Side-chain swaps in a minibinder against rifampin ADP-ribosyl transferase

The target was rifampin ADP-ribosyl transferase: MSEILDAGPFFHGTKAALRVGDLLTPGFPSNYRPEILMNHVYFTSRLDGAGLAAEIIPGDGPPRVYEVEPTGEFEDDPNVTDKKFPGNPTRSFRSAAPLRIVAERDDWTRLTPEALETWRRRLTEMRDENAEIIN

The starting minibinder was: SMYDNFKEKSPEEQREVLEALFKGFSDLGEAFYAIVWWLMSQGLTVNEGAKIFLDFLDERMKEKRQ

The two are predicted to dock like this:
């Protein structure tokens, strides 16, 4: 059950370079399981949450956080609400409609280099070994 | 409940919470951002949450290799 949706502002973290006015449209491959097409775009009202999401995406591109405006209906992110955490403490949302890029934000907290290096190493090790470690 | 007062729990209780949360995800990347986002909702900074999760992951991987 979703009681209340946030009024914003909303953010999307990515390594893609986007411009104000661009539309971020669903239908792209998952960053972590590229055989899965994403039929929703994801966003959060937590600036540092979007920053984290951008930084942990695989690849060497610089992380970026954009302020976004949903162009249609949106809902609590079912991957991180009620089934995982009661309510929506992560303030994560998704929409099947595009997000409009409103601005780029630079005022988010970066991970330490050590944390990011550790994450990248572990991600590679887990993918090479098997998903059994996760499950 | 286990979702309340994370910072005040003992290290063993914190580990139990992290294990329960982690088992709910099949994607490591999703687990990382979701659990750290949740830790931030508990009053931790992003770097505090990241360290906690990565230490937990390291500990789990050591157990698997043994």
């Amino acid at each position: 059950m979703s009681e209340i949706l946030d009024a914003g502002p909303f953010f999307h973290g990515t390594k893609a370079a986007l411009r104000v006015g661009d539309l971020l449209t669903p239908g792209f491959p998952s960053n972590y399981r590229p055989e899965i097409l994403m039929n929703h775009v994801y966003f959060t009202s937590r600036l540092d949450g979007a920053g984290l999401a951008a930084e942990i995406i695989p690849g060497d591109g610089p992380p970026r956080v954009y302020e976004v405006e949903p162009t249609g209906e949106f809902e609590d992110d079912p991957n991180v609400t009620d089934k995982k955490f009661p309510g929506n403490p992560t303030r994560s949302f998704r929409s099947a409609a595009p997000l409009r890029i409103v601005a780029e934000r630079d005022d988010w907290t970066r991970l330490t280099p050590e944390a990011l290096e550790t994450w990248r190493r572990r991600l590679t090790e887990m993918r090479d070994e098997n998903a059994e470690i996760i499950n | 409940s286990m979702y309340d007062n994370f910072k005040e729990k003992s290290p063993e209780e914190q580990r139990e919470v992290l294990e329960a949360l982690f088992k709910g995800f099949s994607d490591l990347g999703e687990a990382f951002y979701a659990i750290v986002w949740w830790l931030m909702s508990q009053g931790l900074t992003v770097n505090e949450g990241a360290k906690i999760f990565l230490d937990f992951l390291d500990e789990r991987m050591k157990e698997k290799r043994q």

Nothing here was measured in a lab; the structures and the effects on binding are all computational predictions.

1. If you made D27->Q and A34->I in the starting binder, predicted binding went up. In helix 2, A34 had only grazed the target's V80, F85 and T90, whereas isoleucine packed against V80 and F85. Loop position 27 lost its charge but stayed against target Y32. Better filling of a hydrophobic patch is a plausible explanation, though neither swap was tested alone. Both were carried forward into the running best.

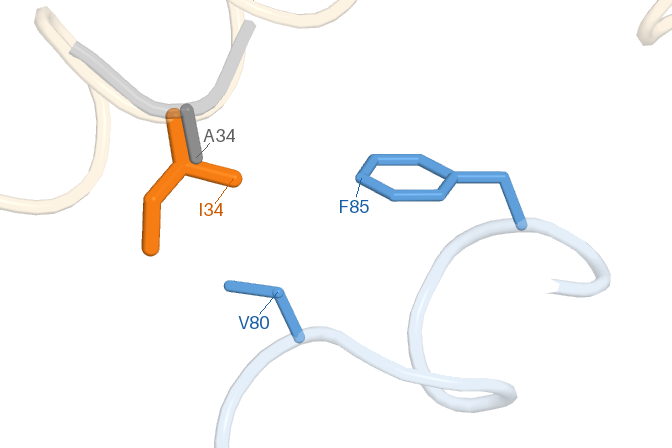
A34->I beside target V80 and F85, with the old side chain in gray, the new one in orange and target residues in blue. Throughout, dashed lines are the polar contacts of just the one model drawn; a bond that most other predictions lack is treated as absent in the text.

2. As a variant of the running best, A50->L with M61->R was predicted to be a far weaker binder. Both sit in helix 3. L50 gained packing with target L111 and A115, but position 61 gave up methionine's packing against target R122, E125 and M126. The arginine formed a salt bridge with E125 while bringing its positive charge close to R122. Repulsion and lost packing may have outweighed the new bridge, although the larger residue at 50 could also have contributed.

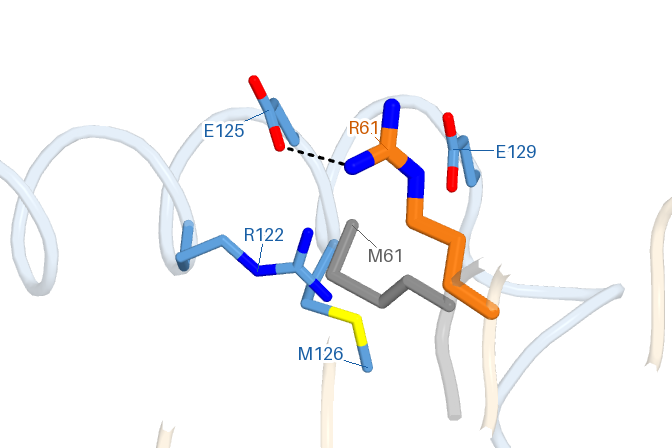
M61->R with target R122, E125, M126 and E129.

3. S41->R with R65->K was worth a look, because it impaired modelled binding. The small S41 in helix 2 had rested against target P89, while arginine found no stable partner. In helix 3, R65 had formed salt bridges with target E125 and E129, and lysine hardly reached E129. Binder Y3 also lost its hold on the target's K84 to P86 loop. Either swap could have been responsible, and keeping the charge at 65 did not keep the geometry.

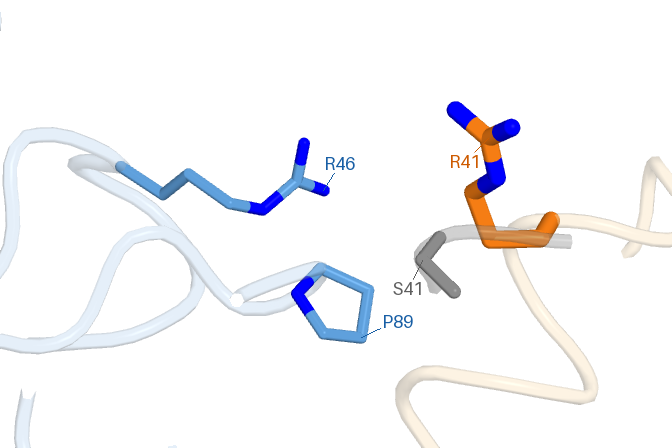
S41->R near target R46 and P89.

4. The computed binding call for Y33->Q was a gain. This helix 2 tyrosine had lain against target Y32, L52 and I56. Glutamine instead hydrogen-bonded to Y32 and packed against target A53, while binder W37 regained a contact with target T44 lost in trial 1. A slimmer polar side chain with a hydrogen-bond partner seems to have suited this spot better than the ring. The swap joined the running best.

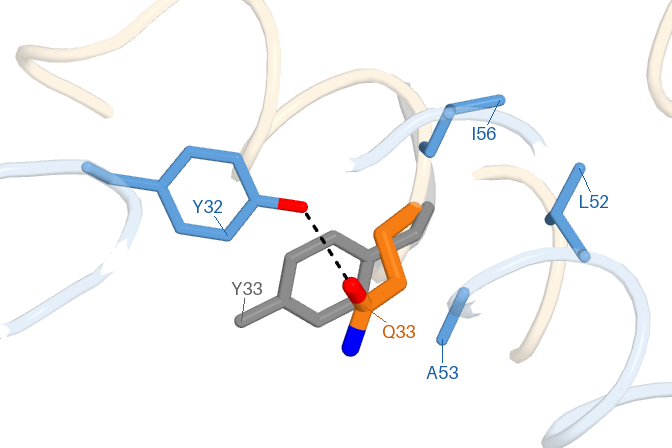
Y33->Q among target Y32, L52, A53 and I56.

5. If you made L28->Y, predicted binding stayed put. Leucine, at the start of helix 2, had packed against target W119 and M126, and tyrosine did the same. That hydrophobic surface apparently had room for an aromatic ring but offered little reward for it, so the running best kept L28.

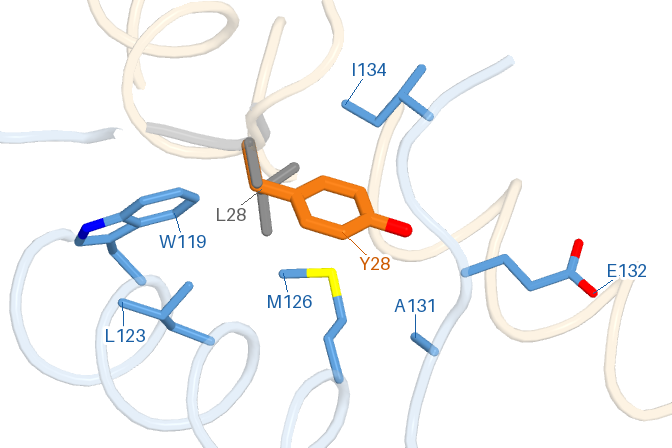
L28->Y with target W119, L123, M126, A131, E132 and I134.

6. The variant carrying V36->F and M40->L, both in helix 2, was a far weaker binder in the prediction. F36 kept valine's contact with target L52 and reached target W119, while L40 lay against target D48 as methionine had. Nearby packing rearranged, with binder L28 losing target W119 and binder F32 trading target I56 for L123 and M126. The bulky ring may have displaced its neighbours, though this trial could not separate the swaps.

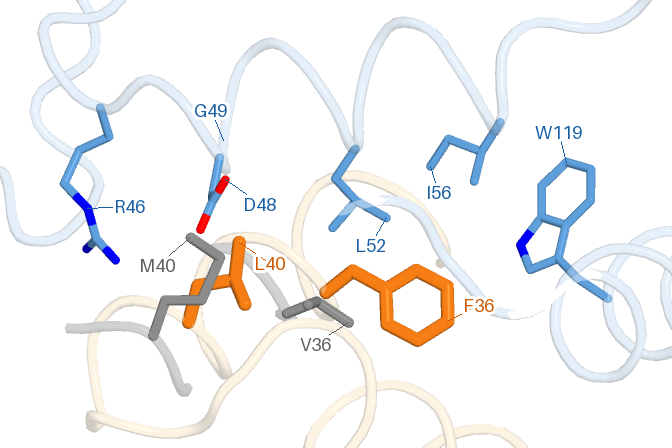
V36->F and M40->L with target R46, D48, G49, L52, I56 and W119.

7. V46->H was worth a look, because it changed the chemistry without moving predicted binding. In helix 3, valine had touched target D48, L52 and T109. Histidine kept D48 and T109, let go of L52, and added a hydrogen bond to the T109 backbone. The polar gain may simply have balanced the hydrophobic loss. V46 stayed.

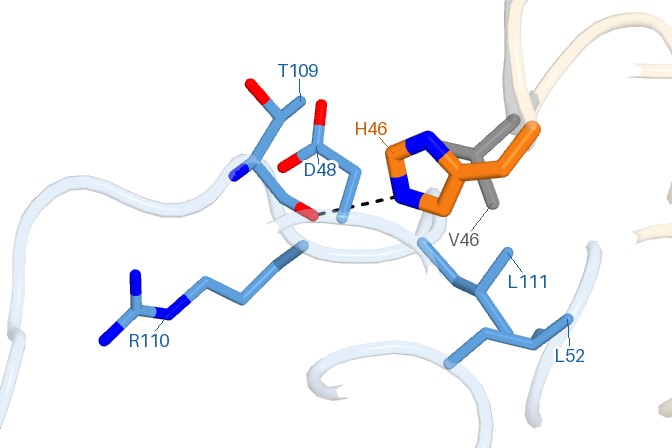
V46->H beside target D48, L52, T109, R110 and L111.

8. The predicted binding call for L28->I with S41->M was a large loss. Isoleucine kept leucine's contacts with target W119 and M126, and methionine kept serine's contact with target P89 while adding target R46. Binder V46 came away from target D48, but the contacts did not explain a drop this large. As in trial 3, position 41 had grown, which made it a suspect without proving the case.

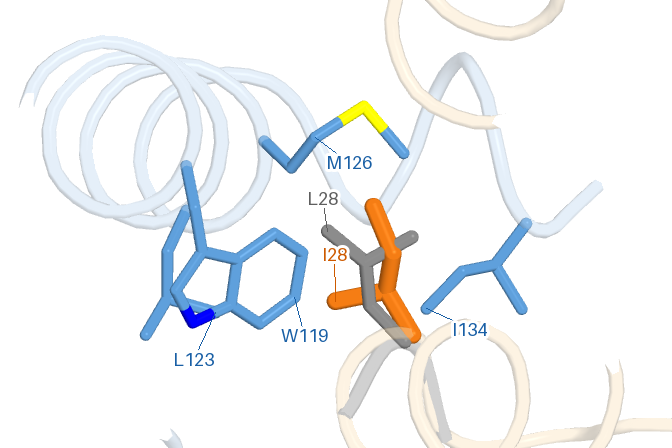
L28->I with target W119, L123, M126 and I134.

9. If you made D58->E in helix 3, expected binding stayed about the same. Aspartate already formed a salt bridge with target R122, and the longer glutamate kept it while also packing against that arginine. Binder F22 and L28 picked up contacts with target I133. The charge pairing probably mattered more than the length of the acid, and D58 was retained.

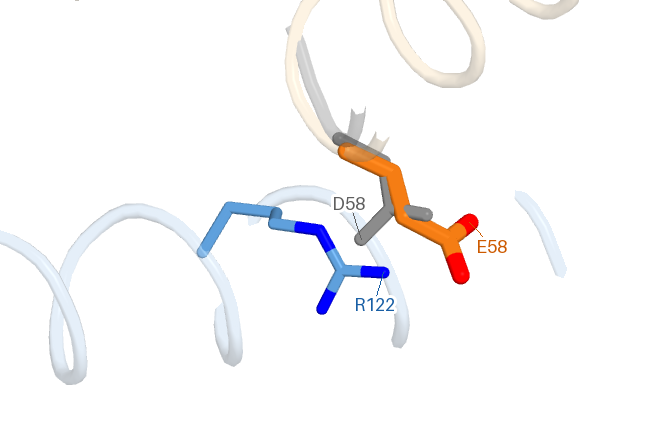
D58->E opposite target R122.

10. As a variant of the running best, W37->N was predicted to bind more weakly. From helix 2, tryptophan had spanned target T44, G49 and T90 and hydrogen-bonded to the G49 backbone. Asparagine kept only T90. An indole combines a broad packing face with a hydrogen-bond donor, and the short amide presumably lacked the reach to replace either.

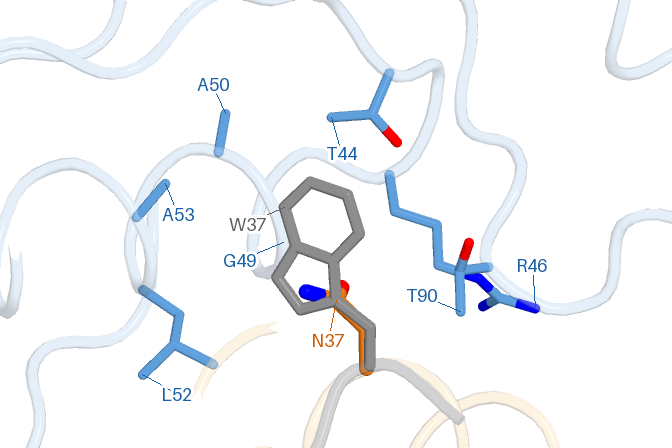
W37->N among target T44, R46, G49, A50, L52, A53 and T90.

11. K23->S was worth a look, because it removed a charge and left modelled binding where it was. This helix 1 lysine had no lasting contact with the target in the running best, and serine only brushed the target's terminal N135. The side chain appeared to contribute little to the interface, and the swap was not kept.

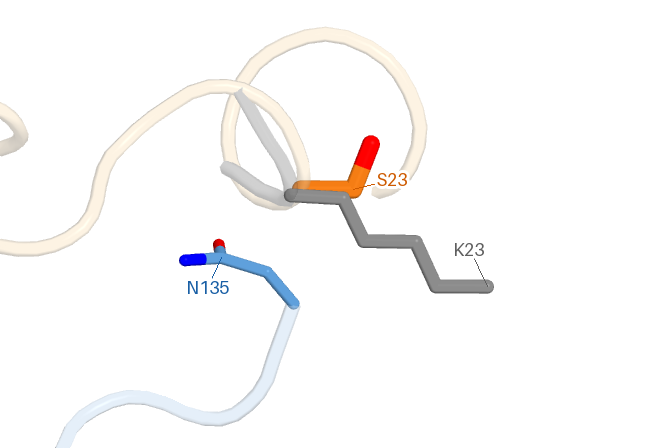
K23->S near target N135.

12. The computed binding call for V36->L with L57->I was a loss. L36 still met target L52, and I57 in helix 3 still met target R122. The differences lay elsewhere, as binder Q27, W37 and V46 lost contact with target Y32, T44 and D48, respectively. Even conservative swaps alter length or branching, and one or both of these may have nudged the helices out of their seating.

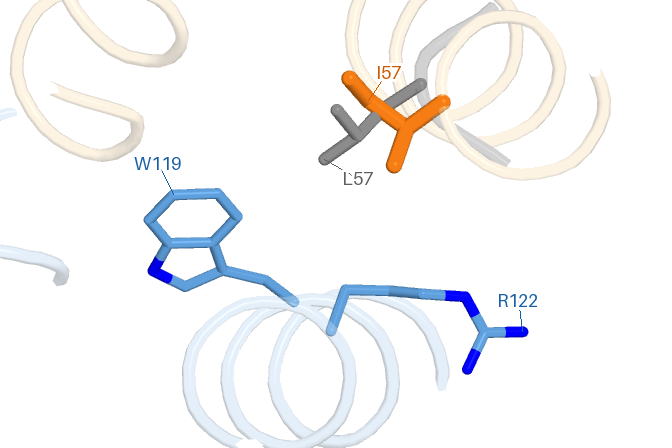
L57->I beside target W119 and R122.

13. If you made W37->L, predicted binding went down. Leucine packed against target R46, G49 and T90, covering more of the site than asparagine had, but it missed T44 and its side chain could not donate a hydrogen bond to the G49 backbone. Together with trial 10, this suggested that neither a small polar group nor a medium hydrophobic one could do tryptophan's whole job.

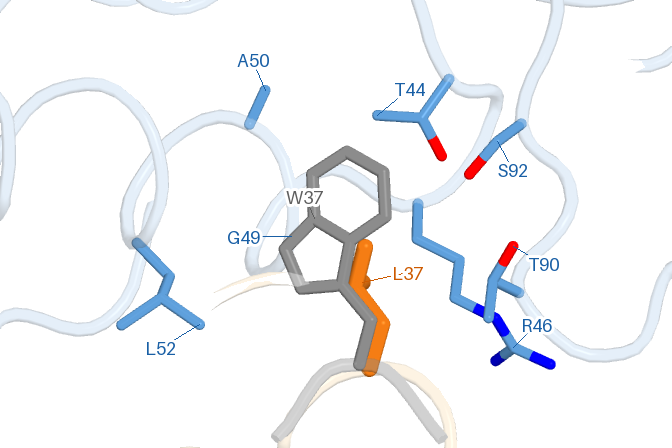
W37->L among target T44, R46, G49, A50, L52, T90 and S92.

14. The variant with E30->D and M40->L was predicted to bind about as well as the running best. Shortening the helix 2 acid left it scarcely touching target Y32, and binder Q33 lost its hydrogen bond to that tyrosine. L40 again preserved methionine's contact with target D48. Since M40->L was tolerated here, V36->F became the likelier cause of the drop in trial 6. Neither swap in this trial was carried forward.

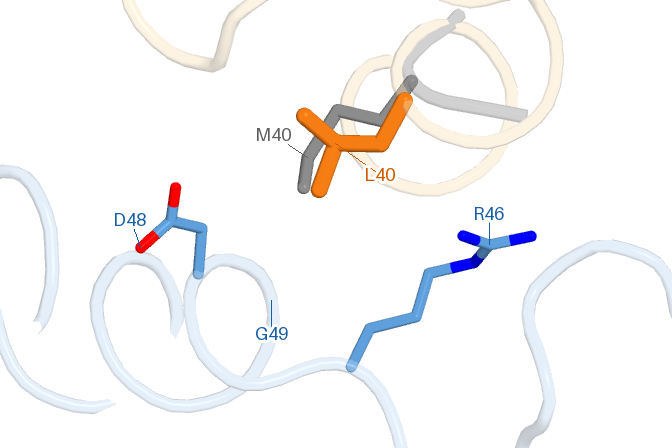
M40->L with target R46, D48 and G49.

15. L28->V with W37->N was worth a look, because it left predicted binding about level, although W37->N alone had lowered it. N37 again kept only target T90. V28 retained target W119 and M126, added E132 and I134, and made a backbone-to-backbone hydrogen bond with E132. The backbones of binder K23 and G29 also bonded to target N135 and Y32, respectively. L28->V thus appeared to offset the missing tryptophan, but it was never tested with W37 in place, and the running best stood.

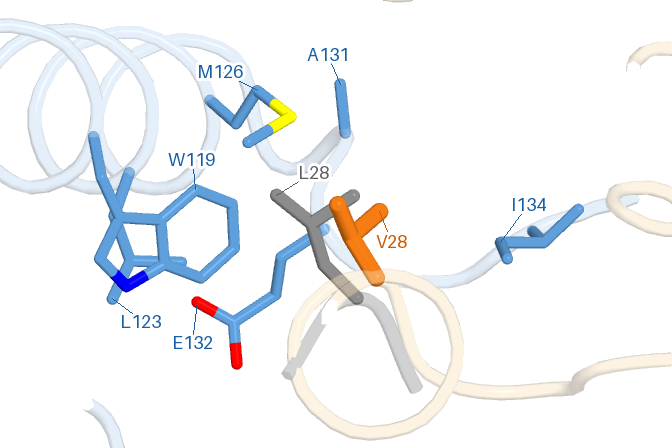
L28->V with target W119, L123, M126, A131, E132 and I134.

16. The modelled binding call for G29->W was no change. Glycine in helix 2 had made only glancing contact with target Y32, I56 and W119, whereas tryptophan packed against Y32 and W119. However, binder Q27 and E30 both came off Y32, and Q27 also lost target R33. The ring seemed to replace existing contacts more than add to them, so G29 remained.

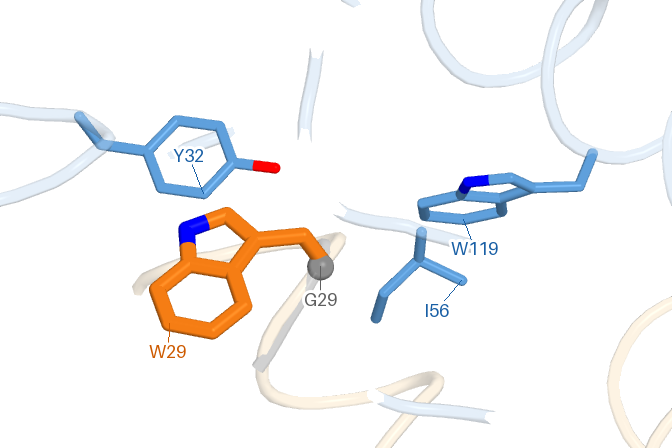
G29->W beside target Y32, I56 and W119.

17. If you made V36->Y and R65->V, predicted binding fell sharply. V36 had packed against target L52, while R65 only skimmed target E125 in the running best. The variant could not be placed reliably on the target, so there were no new contacts to interpret. Crowding at 36 would fit trials 6 and 12, although each of these trials included a second swap.

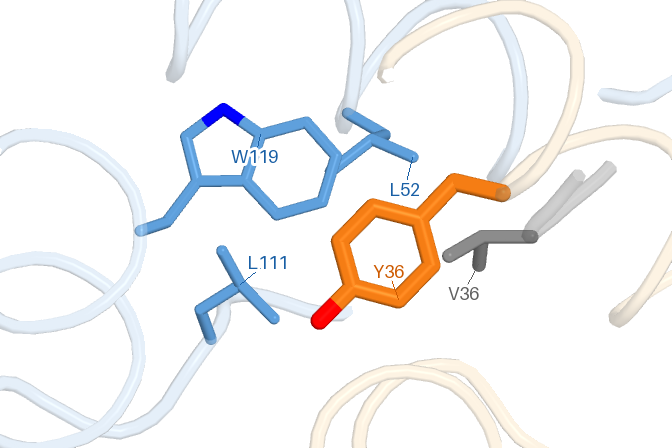
V36->Y with target L52, L111 and W119.

The best design overall came from trial 4 and carried D27->Q, Y33->Q and A34->I. It was predicted to bind far better than the start, with a confidently modelled interface. Its sequence was: SMYDNFKEKSPEEQREVLEALFKGFSQLGEAFQIIVWWLMSQGLTVNEGAKIFLDFLDERMKEKRQ

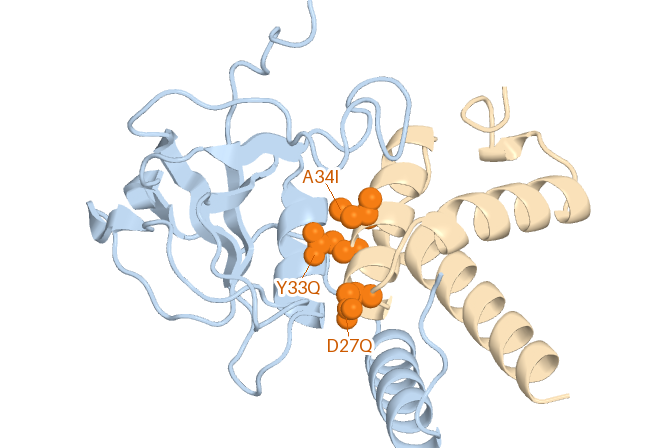
The whole final complex, with the target in pale blue, the binder in pale orange and the side chains that differ from the start as orange spheres.

The predictions favor an interface built around binder helix 2. Tryptophan at 37 supplied both packing and a hydrogen bond to the backbone of target G49, and glutamine outdid tyrosine at 33, beside target Y32 and A53. Those preferences rest on single swaps. Isoleucine at 34, against target V80 and F85, was favored together with glutamine at 27. Position 28 appeared to suit a hydrophobic side chain facing target W119 and M126, with some latitude in size. On helix 3, the favored design paired an acid at 58, where either length served, with target R122, and laid an uncharged methionine at 61 across R122 and M126. Binder Y3, F32, W38, N47 and L54 also lined the interface but were never varied.

The predictions also favor keeping V36 and S41 small and avoiding a positive charge at 61, though that evidence came only from paired swaps. Extra bulk at 29 or 46 brought no predicted benefit, so weigh any new contact against the ones it displaces.